# Redesigning a nanobody against a Rubrivirga DUF2442 domain-containing protein

Target sequence: MALRTIVSARPAHEGVLHVRFASGEERLFDTRPFQRSDFFQRLADPGYFAQVRVEAGTVTWPEGHDFDPGTVFARGEEVGASAGRAR

Starting nanobody, numbered sequentially along the chain: EVQLVESGGGLVQAGGSLGLSCSASGLVSIILSMGWYRQAPGKQREFVARIKRDGRTFYADTVKGRFTISRDNAKNTVYLQMNSLKPEDTAVYYCSSLSSGFIEYWGQGTLVTVSS

Here is the predicted structure of the unmutated complex.
Amino acid sequence: MALRTIVSARPAHEGVLHVRFASGEERLFDTRPFQRSDFFQRLADPGYFAQVRVEAGTVTWPEGHDFDPGTVFARGEEVGASAGRAR
Amino acid sequence: EVQLVESGGGLVQAGGSLGLSCSASGLVSIILSMGWYRQAPGKQREFVARIKRDGRTFYADTVKGRFTISRDNAKNTVYLQMNSLKPEDTAVYYCSSLSSGFIEYWGQGTLVTVSS
């Protein structure tokens, strides 16, 4: 199992991150299923969600919310021309 | 299950200092982070500070430079040192813990009153 290091992350749309890995792979990571927990409900605030940054290869928010890169990679949807891209 | 007990609340004059503590007991091996929230009368509960198992700390902008969170791993206790207190810091302060499975446990709260 290879370690997946995140090198950039930004909001793509409501509750979803666009994430790039050191490998060059890009994934869309939907945080909304996790927001059902009391802890992650904070991410439902768009202003707070937008404050995501990459820290130590993870996606991190100012109050200490984070997701490990393995979860982001495994749960993320590939970004690319082969996905049913809609405008 | 995790139980949290806060202590250290009280009345203090503006410009003063106060230390809070929160002892965790029960299934402490599953605790991922501990932190403090506060709720002033008529306001929503807000984040104050968090310390993670790996030692990283996080603070609300309104308390940075004045408050310090620390942990004594041997006692499963976190501390919040509050300096340069202002009347707007008046609130009930709640200790929280985040355990595996993203379950949060809460203390009963301790009242901090800062008088001018």

All structures and binding outcomes here are computed predictions, not laboratory measurements.

## Round 1: R56→S, L98→M, F102→Q

The nanobody's R56, in CDR2, formed salt bridges with target E55 and D66, while L98 and F102, in CDR3, rested against target F39 and F40 respectively. Replacing all three was predicted to impair binding, leaving the starting design as the incumbent. The variant could not be placed reliably, perhaps because it gave up both charge pairing and aromatic packing.

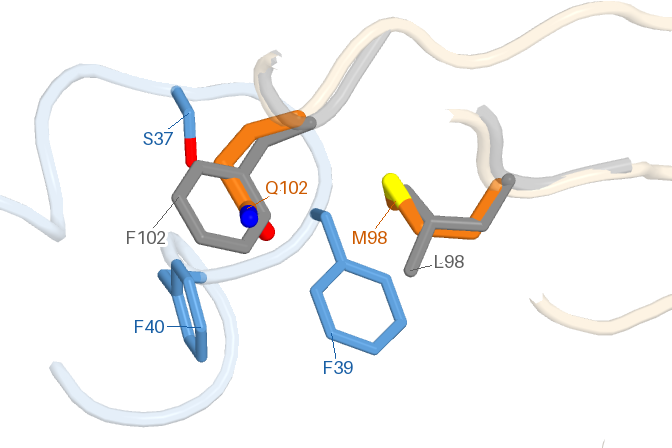
F102→Q and L98→M overlaid on the incumbent's pose near target S37, F39 and F40, with old side chains gray, new ones orange and target residues blue. Each close-up shows one of several predicted models, with close polar atoms joined by dashes; the description keeps to bonds found in a majority of the models.

## Round 2: R50→Y, L98→F

R50, in CDR2, and L98 both touched target F39. The pair brought a large predicted loss. No dependable binding arrangement emerged; two rigid rings may have crowded that phenylalanine.

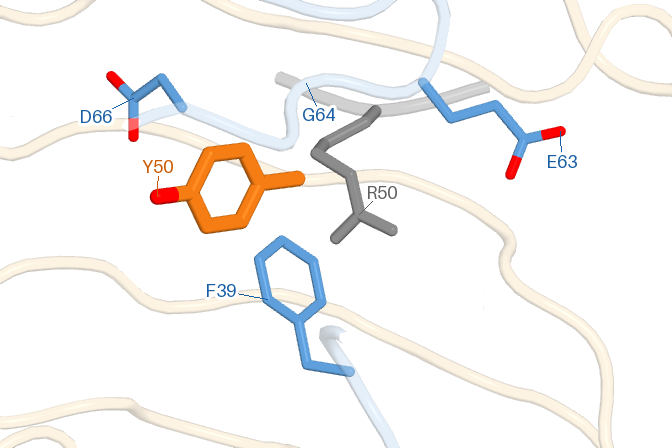
R50→Y with target F39, E63, G64 and D66.

## Round 3: F58→L, L98→S

F58, in CDR2, lay against target T60, E63 and G64, and L98 against target F39. Predicted affinity was much lower. The complex was too uncertain to interpret, though shrinking both side chains may have weakened two patches at once.

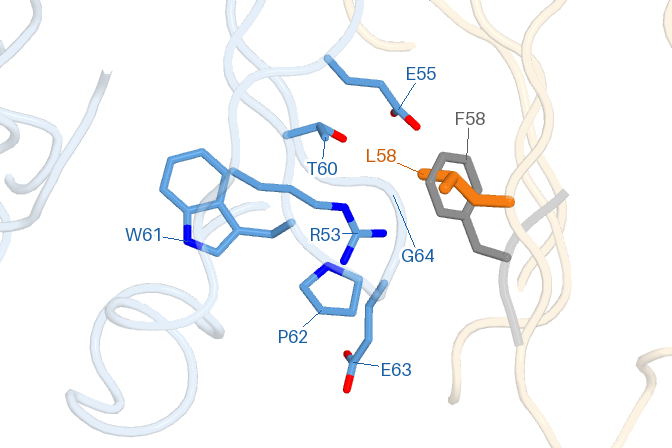
F58→L with target T60, E63 and G64.

## Round 4: R50→E, F58→S

R50 met target F39, and F58 covered the target's T60, E63 and G64 patch. These replacements were predicted to diminish binding sharply, and the nanobody's position was unresolved. Reversing a charge near an acidic surface and removing a ring were both plausible costs.

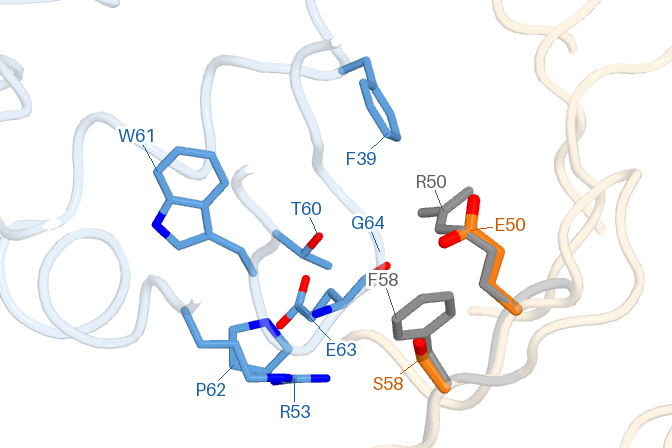
F58→S and R50→E overlaid on the incumbent's pose near target F39, T60, E63 and G64.

## Round 5: K52→R, L98→T

K52, in CDR2, hydrogen-bonded to the backbone of target G64 and paired with target D66; L98 touched target F39. The result was a predicted loss. R52 formed salt bridges with target E55 and D66 and a hydrogen bond to T60, but lacked the backbone bond. T98 still met target F39. Extra polar contacts were therefore no guarantee of a predicted gain.

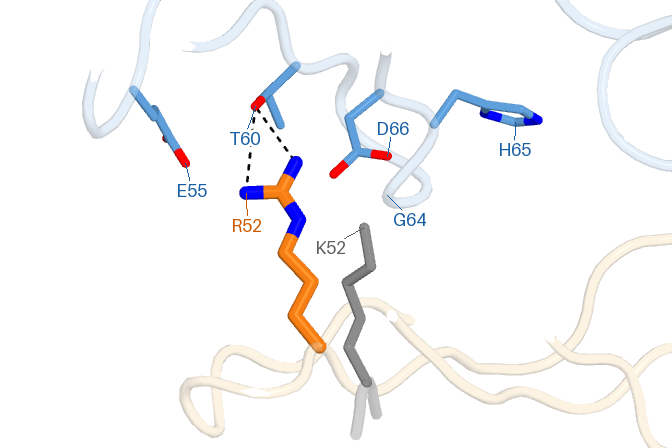
K52→R with target E55, T60, G64 and D66.

## Round 6: F102→Y, E104→W

F102 contacted target F40, while E104, also in CDR3, lay against target F39 and hydrogen-bonded to its backbone. Predicted binding was essentially unchanged, and the incumbent stayed. Y102 reached target F34 as well as F40, whereas W104 touched F39 without the hydrogen bond, so the effects may have cancelled.

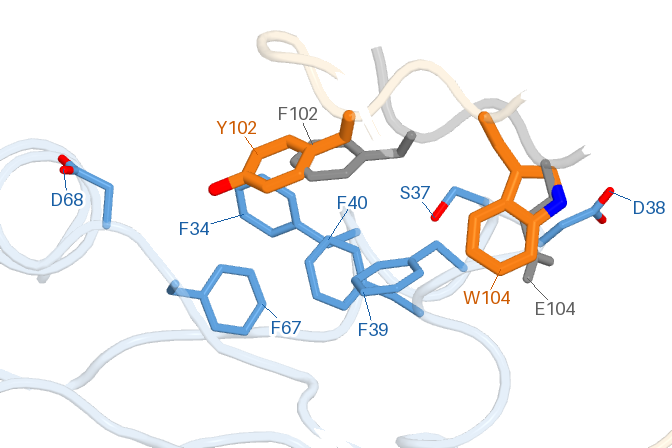
F102→Y and E104→W with target F34, F39 and F40.

## Round 7: L98→E

L98 sat against target F39. Glutamate here was predicted to improve binding, and this variant became the incumbent. E98 touched the same ring, so the contacts did not explain the gain.

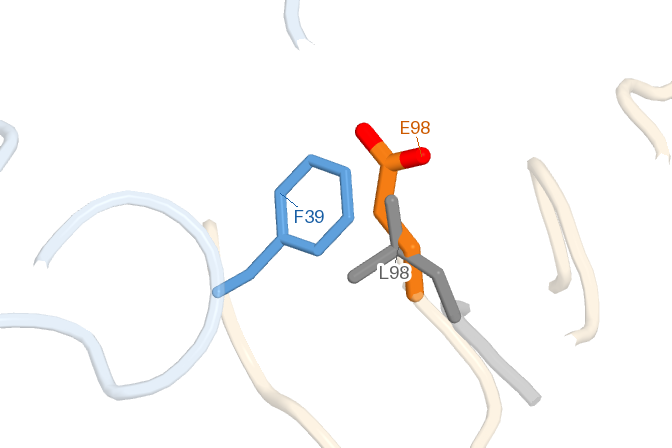
L98→E with target F39.

## Round 8: G101→I, E104→D

G101, in CDR3, had no lasting contact with the target. E104 bonded to the backbone of target F39 but lay near the like-charged D38. Predicted affinity was higher, and both replacements were carried forward.

D104 hydrogen-bonded to the backbones of target D38 and F39, though the like charges remained close, and the nanobody's framework W106 gained a hydrogen bond to target D38. The shorter acid may have fitted this loop better. I101 made no consistent contact, but could have contributed by shaping CDR3.

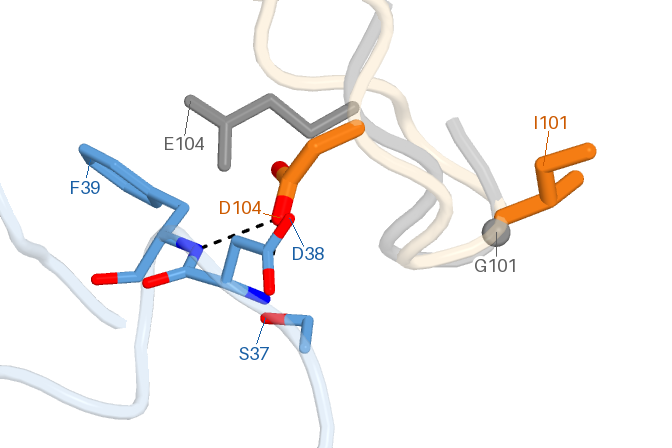
E104→D and G101→I with target S37, D38 and F39.

## Round 9: K52→H, F58→Q, E98→W

K52 engaged target G64 and D66, F58 covered target T60, E63 and G64, and E98 touched target F39 near the like-charged D66. The trio was predicted to impair binding severely. Without a trustworthy model of the complex, the cause stayed open; the lost ring at 58 and the added bulk at 98 were candidates.

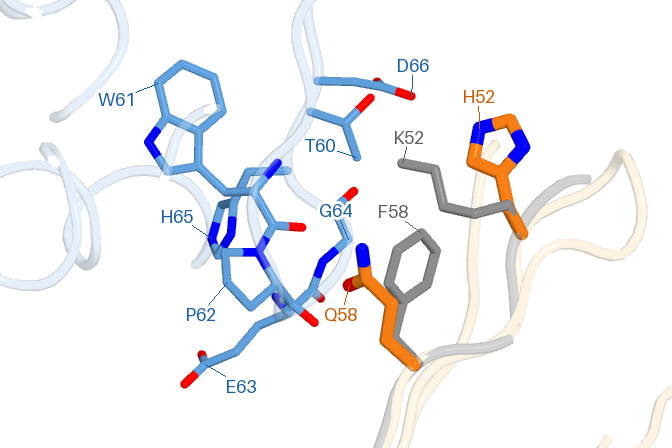
F58→Q and K52→H overlaid on the incumbent's pose near target T60, E63, G64 and D66.

## Round 10: L32→K, K52→H, E98→V

L32, in CDR1, made no regular contact. K52 bonded to target G64 and D66, and E98 lay against target F39, close to D66. Together the replacements were predicted to boost binding, giving a new incumbent.

K32 formed a salt bridge with target D66, while H52 hydrogen-bonded to both D66 and the G64 backbone. V98 touched target F39 and F40. Elsewhere, R56 gained a hydrogen bond to target T60, while D104 and W106 lost theirs to target D38. Surrounding the target's D66 with donors and removing a nearby acid probably helped, although no replacement was tested alone.

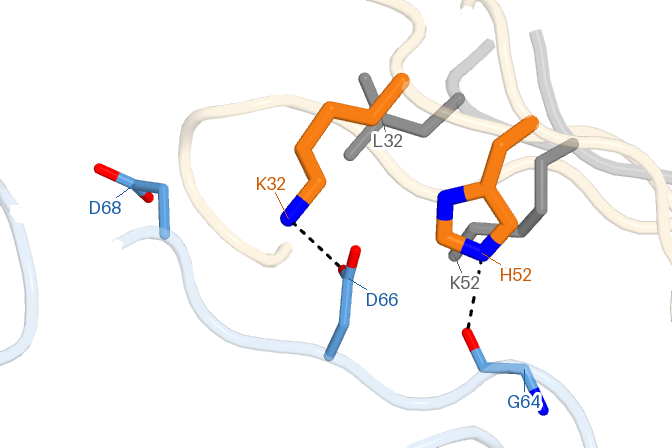
K52→H and L32→K with target G64, D66 and D68.

## Round 11: F58→L

F58 still lay across target T60, E63 and G64. Leucine alone produced a large predicted loss. It only grazed target P62, E63 and G64, and H52 lost its bond to the G64 backbone. The flat ring may have helped seat its CDR2 neighbours.

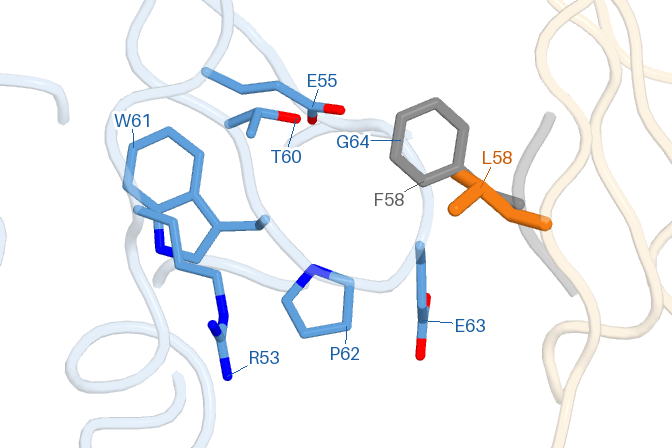
F58→L with target T60, P62, E63 and G64.

## Round 12: F58→I

Isoleucine, branched closer to the backbone, replaced the ring covering target T60, E63 and G64. Predicted affinity was far lower. I58 skimmed the surface, and H52 again lost its backbone bond, suggesting that hydrophobicity alone was insufficient.

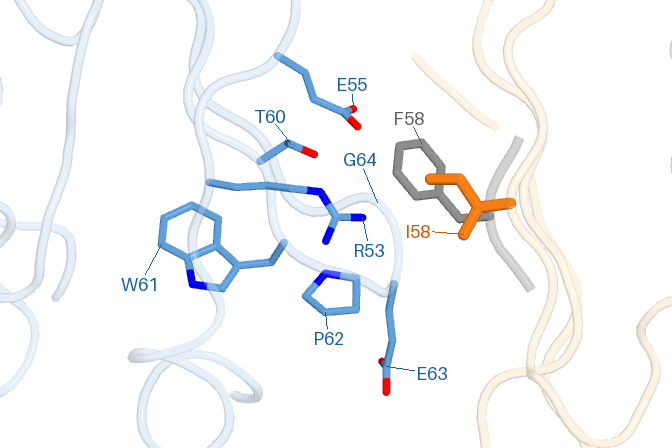
F58→I with target T60, P62, E63 and G64.

## Round 13: F58→A

Alanine reduced the side chain on target T60, E63 and G64 to a methyl group. This was predicted to diminish binding greatly. A58 reached only target E63, and H52 let go of target D66, again suggesting that the ring supported nearby contacts.

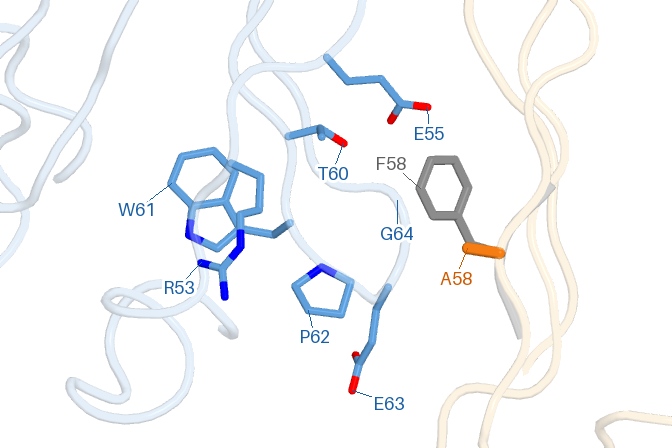
F58→A with target T60, E63 and G64.

## Round 14: F58→Y, V98→L

F58 covered its usual target patch, and V98 touched target F39 and F40. A large predicted loss followed. Both new residues kept those contacts, and Y58 added a hydrogen bond to target E55. However, R56 lost its bond to target T60, and D104 its bond to target S37. Either the hydroxyl or the longer leucine may have shifted the fit.

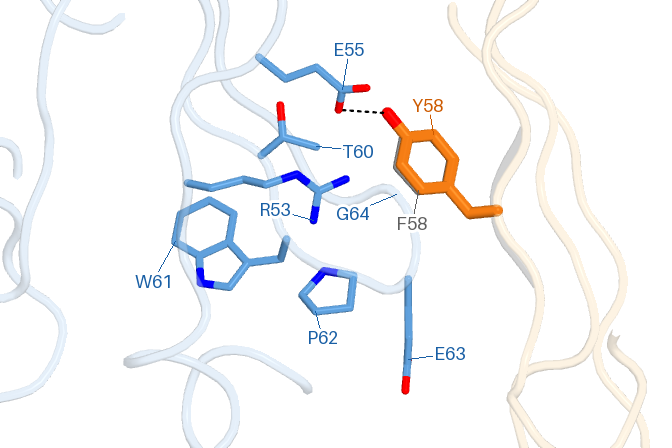
F58→Y with target E55, T60, E63 and G64.

## Round 15: K32→R, F58→L

K32 paired with target D66, and F58 rested on target T60, E63 and G64. Predicted affinity was much lower, with no convincing placement of the nanobody. F58→L had been costly by itself, so this said little about arginine at 32.

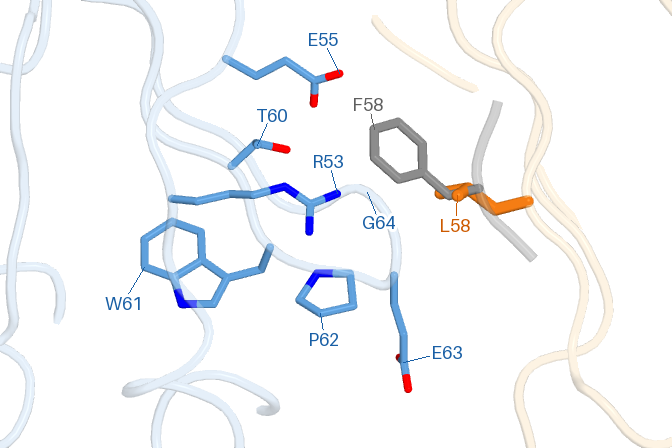
F58→L with target T60, E63 and G64.

## Round 16: F58→V, F102→Y, D104→H

Alongside F58 on its patch, F102 nestled among target F34, F40, F67 and T71, and D104 hydrogen-bonded to target S37 and the F39 backbone. The combination was predicted to impair binding heavily. Y102 kept its packing and added hydrogen bonds to target T71 and the D68 backbone, but V58 had no stable contact and H104 lost both bonds. Those losses probably outweighed anything the tyrosine offered.

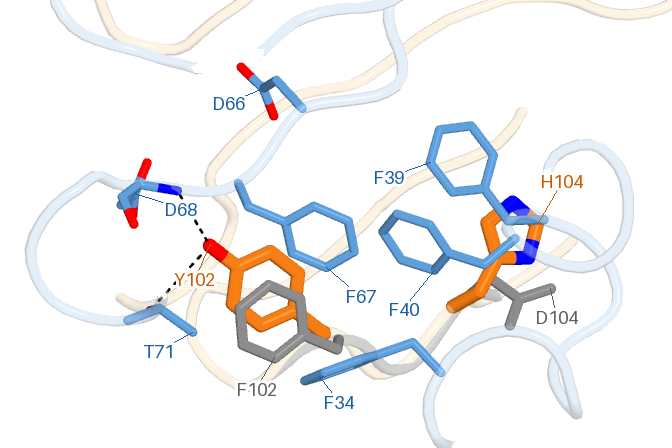
F102→Y and D104→H with target F34, F39, F40, F67, D68 and T71.

## Round 17: R50→D, F102→W

R50 touched target F39 and G64, while F102 occupied the target's aromatic cluster. The outcome was a large predicted loss, and the binding mode was uncertain. Aspartate may have been repelled by the acidic surface, or tryptophan may have been too large.

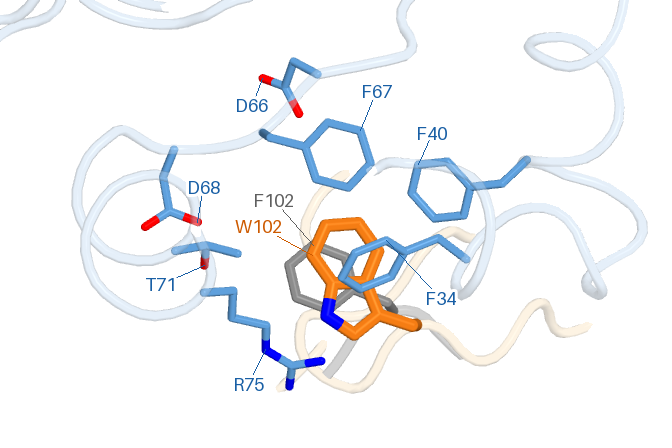
F102→W overlaid on the incumbent's pose near target F34, F40, F67 and T71.

## The final design

The round 10 design was the best overall, with a confidently modelled interface and much higher predicted affinity than the start. It carried L32→K, K52→H, L98→V, G101→I and E104→D.

Final sequence: EVQLVESGGGLVQAGGSLGLSCSASGLVSIIKSMGWYRQAPGKQREFVARIHRDGRTFYADTVKGRFTISRDNAKNTVYLQMNSLKPEDTAVYYCSSVSSIFIDYWGQGTLVTVSS

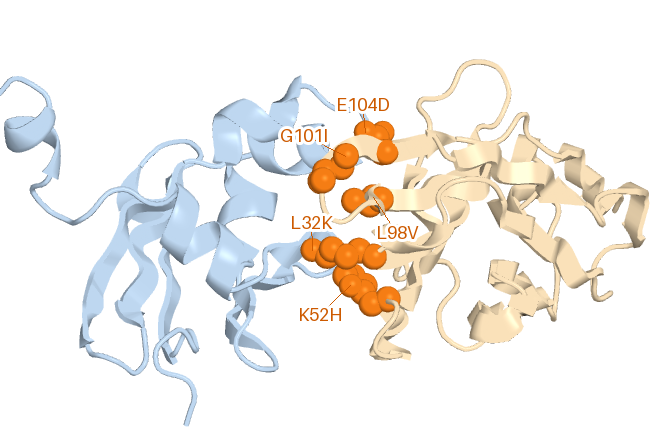
The final complex, with the target pale blue, the nanobody pale orange and side chains that differ from the start as orange spheres.

## What this target wants from a binder

The predictions favor phenylalanine at nanobody position 58, lying over target T60, E63 and G64, with framework F47 also meeting E63. This was the clearest preference, since leucine, isoleucine and alanine each caused a large predicted loss alone.

Around target E55 and D66, they favor positive charges and hydrogen-bond donors: K32, R56 and an H52 that also reaches the target's G64 backbone. Against the target's phenylalanines, they favor R50 beside F39, a compact V98 on F39 and F40, and F102 among F34, F40 and F67, where tyrosine also appeared to fit. D104 suits the target's S37 and F39 backbone despite the nearby D38. These preferences are less certain because they rest on combined replacements.

Above all, the predictions argue against removing the ring at 58. Acids at 50 and large aromatics at 98 also appeared only in designs with large predicted losses, though always alongside other changes.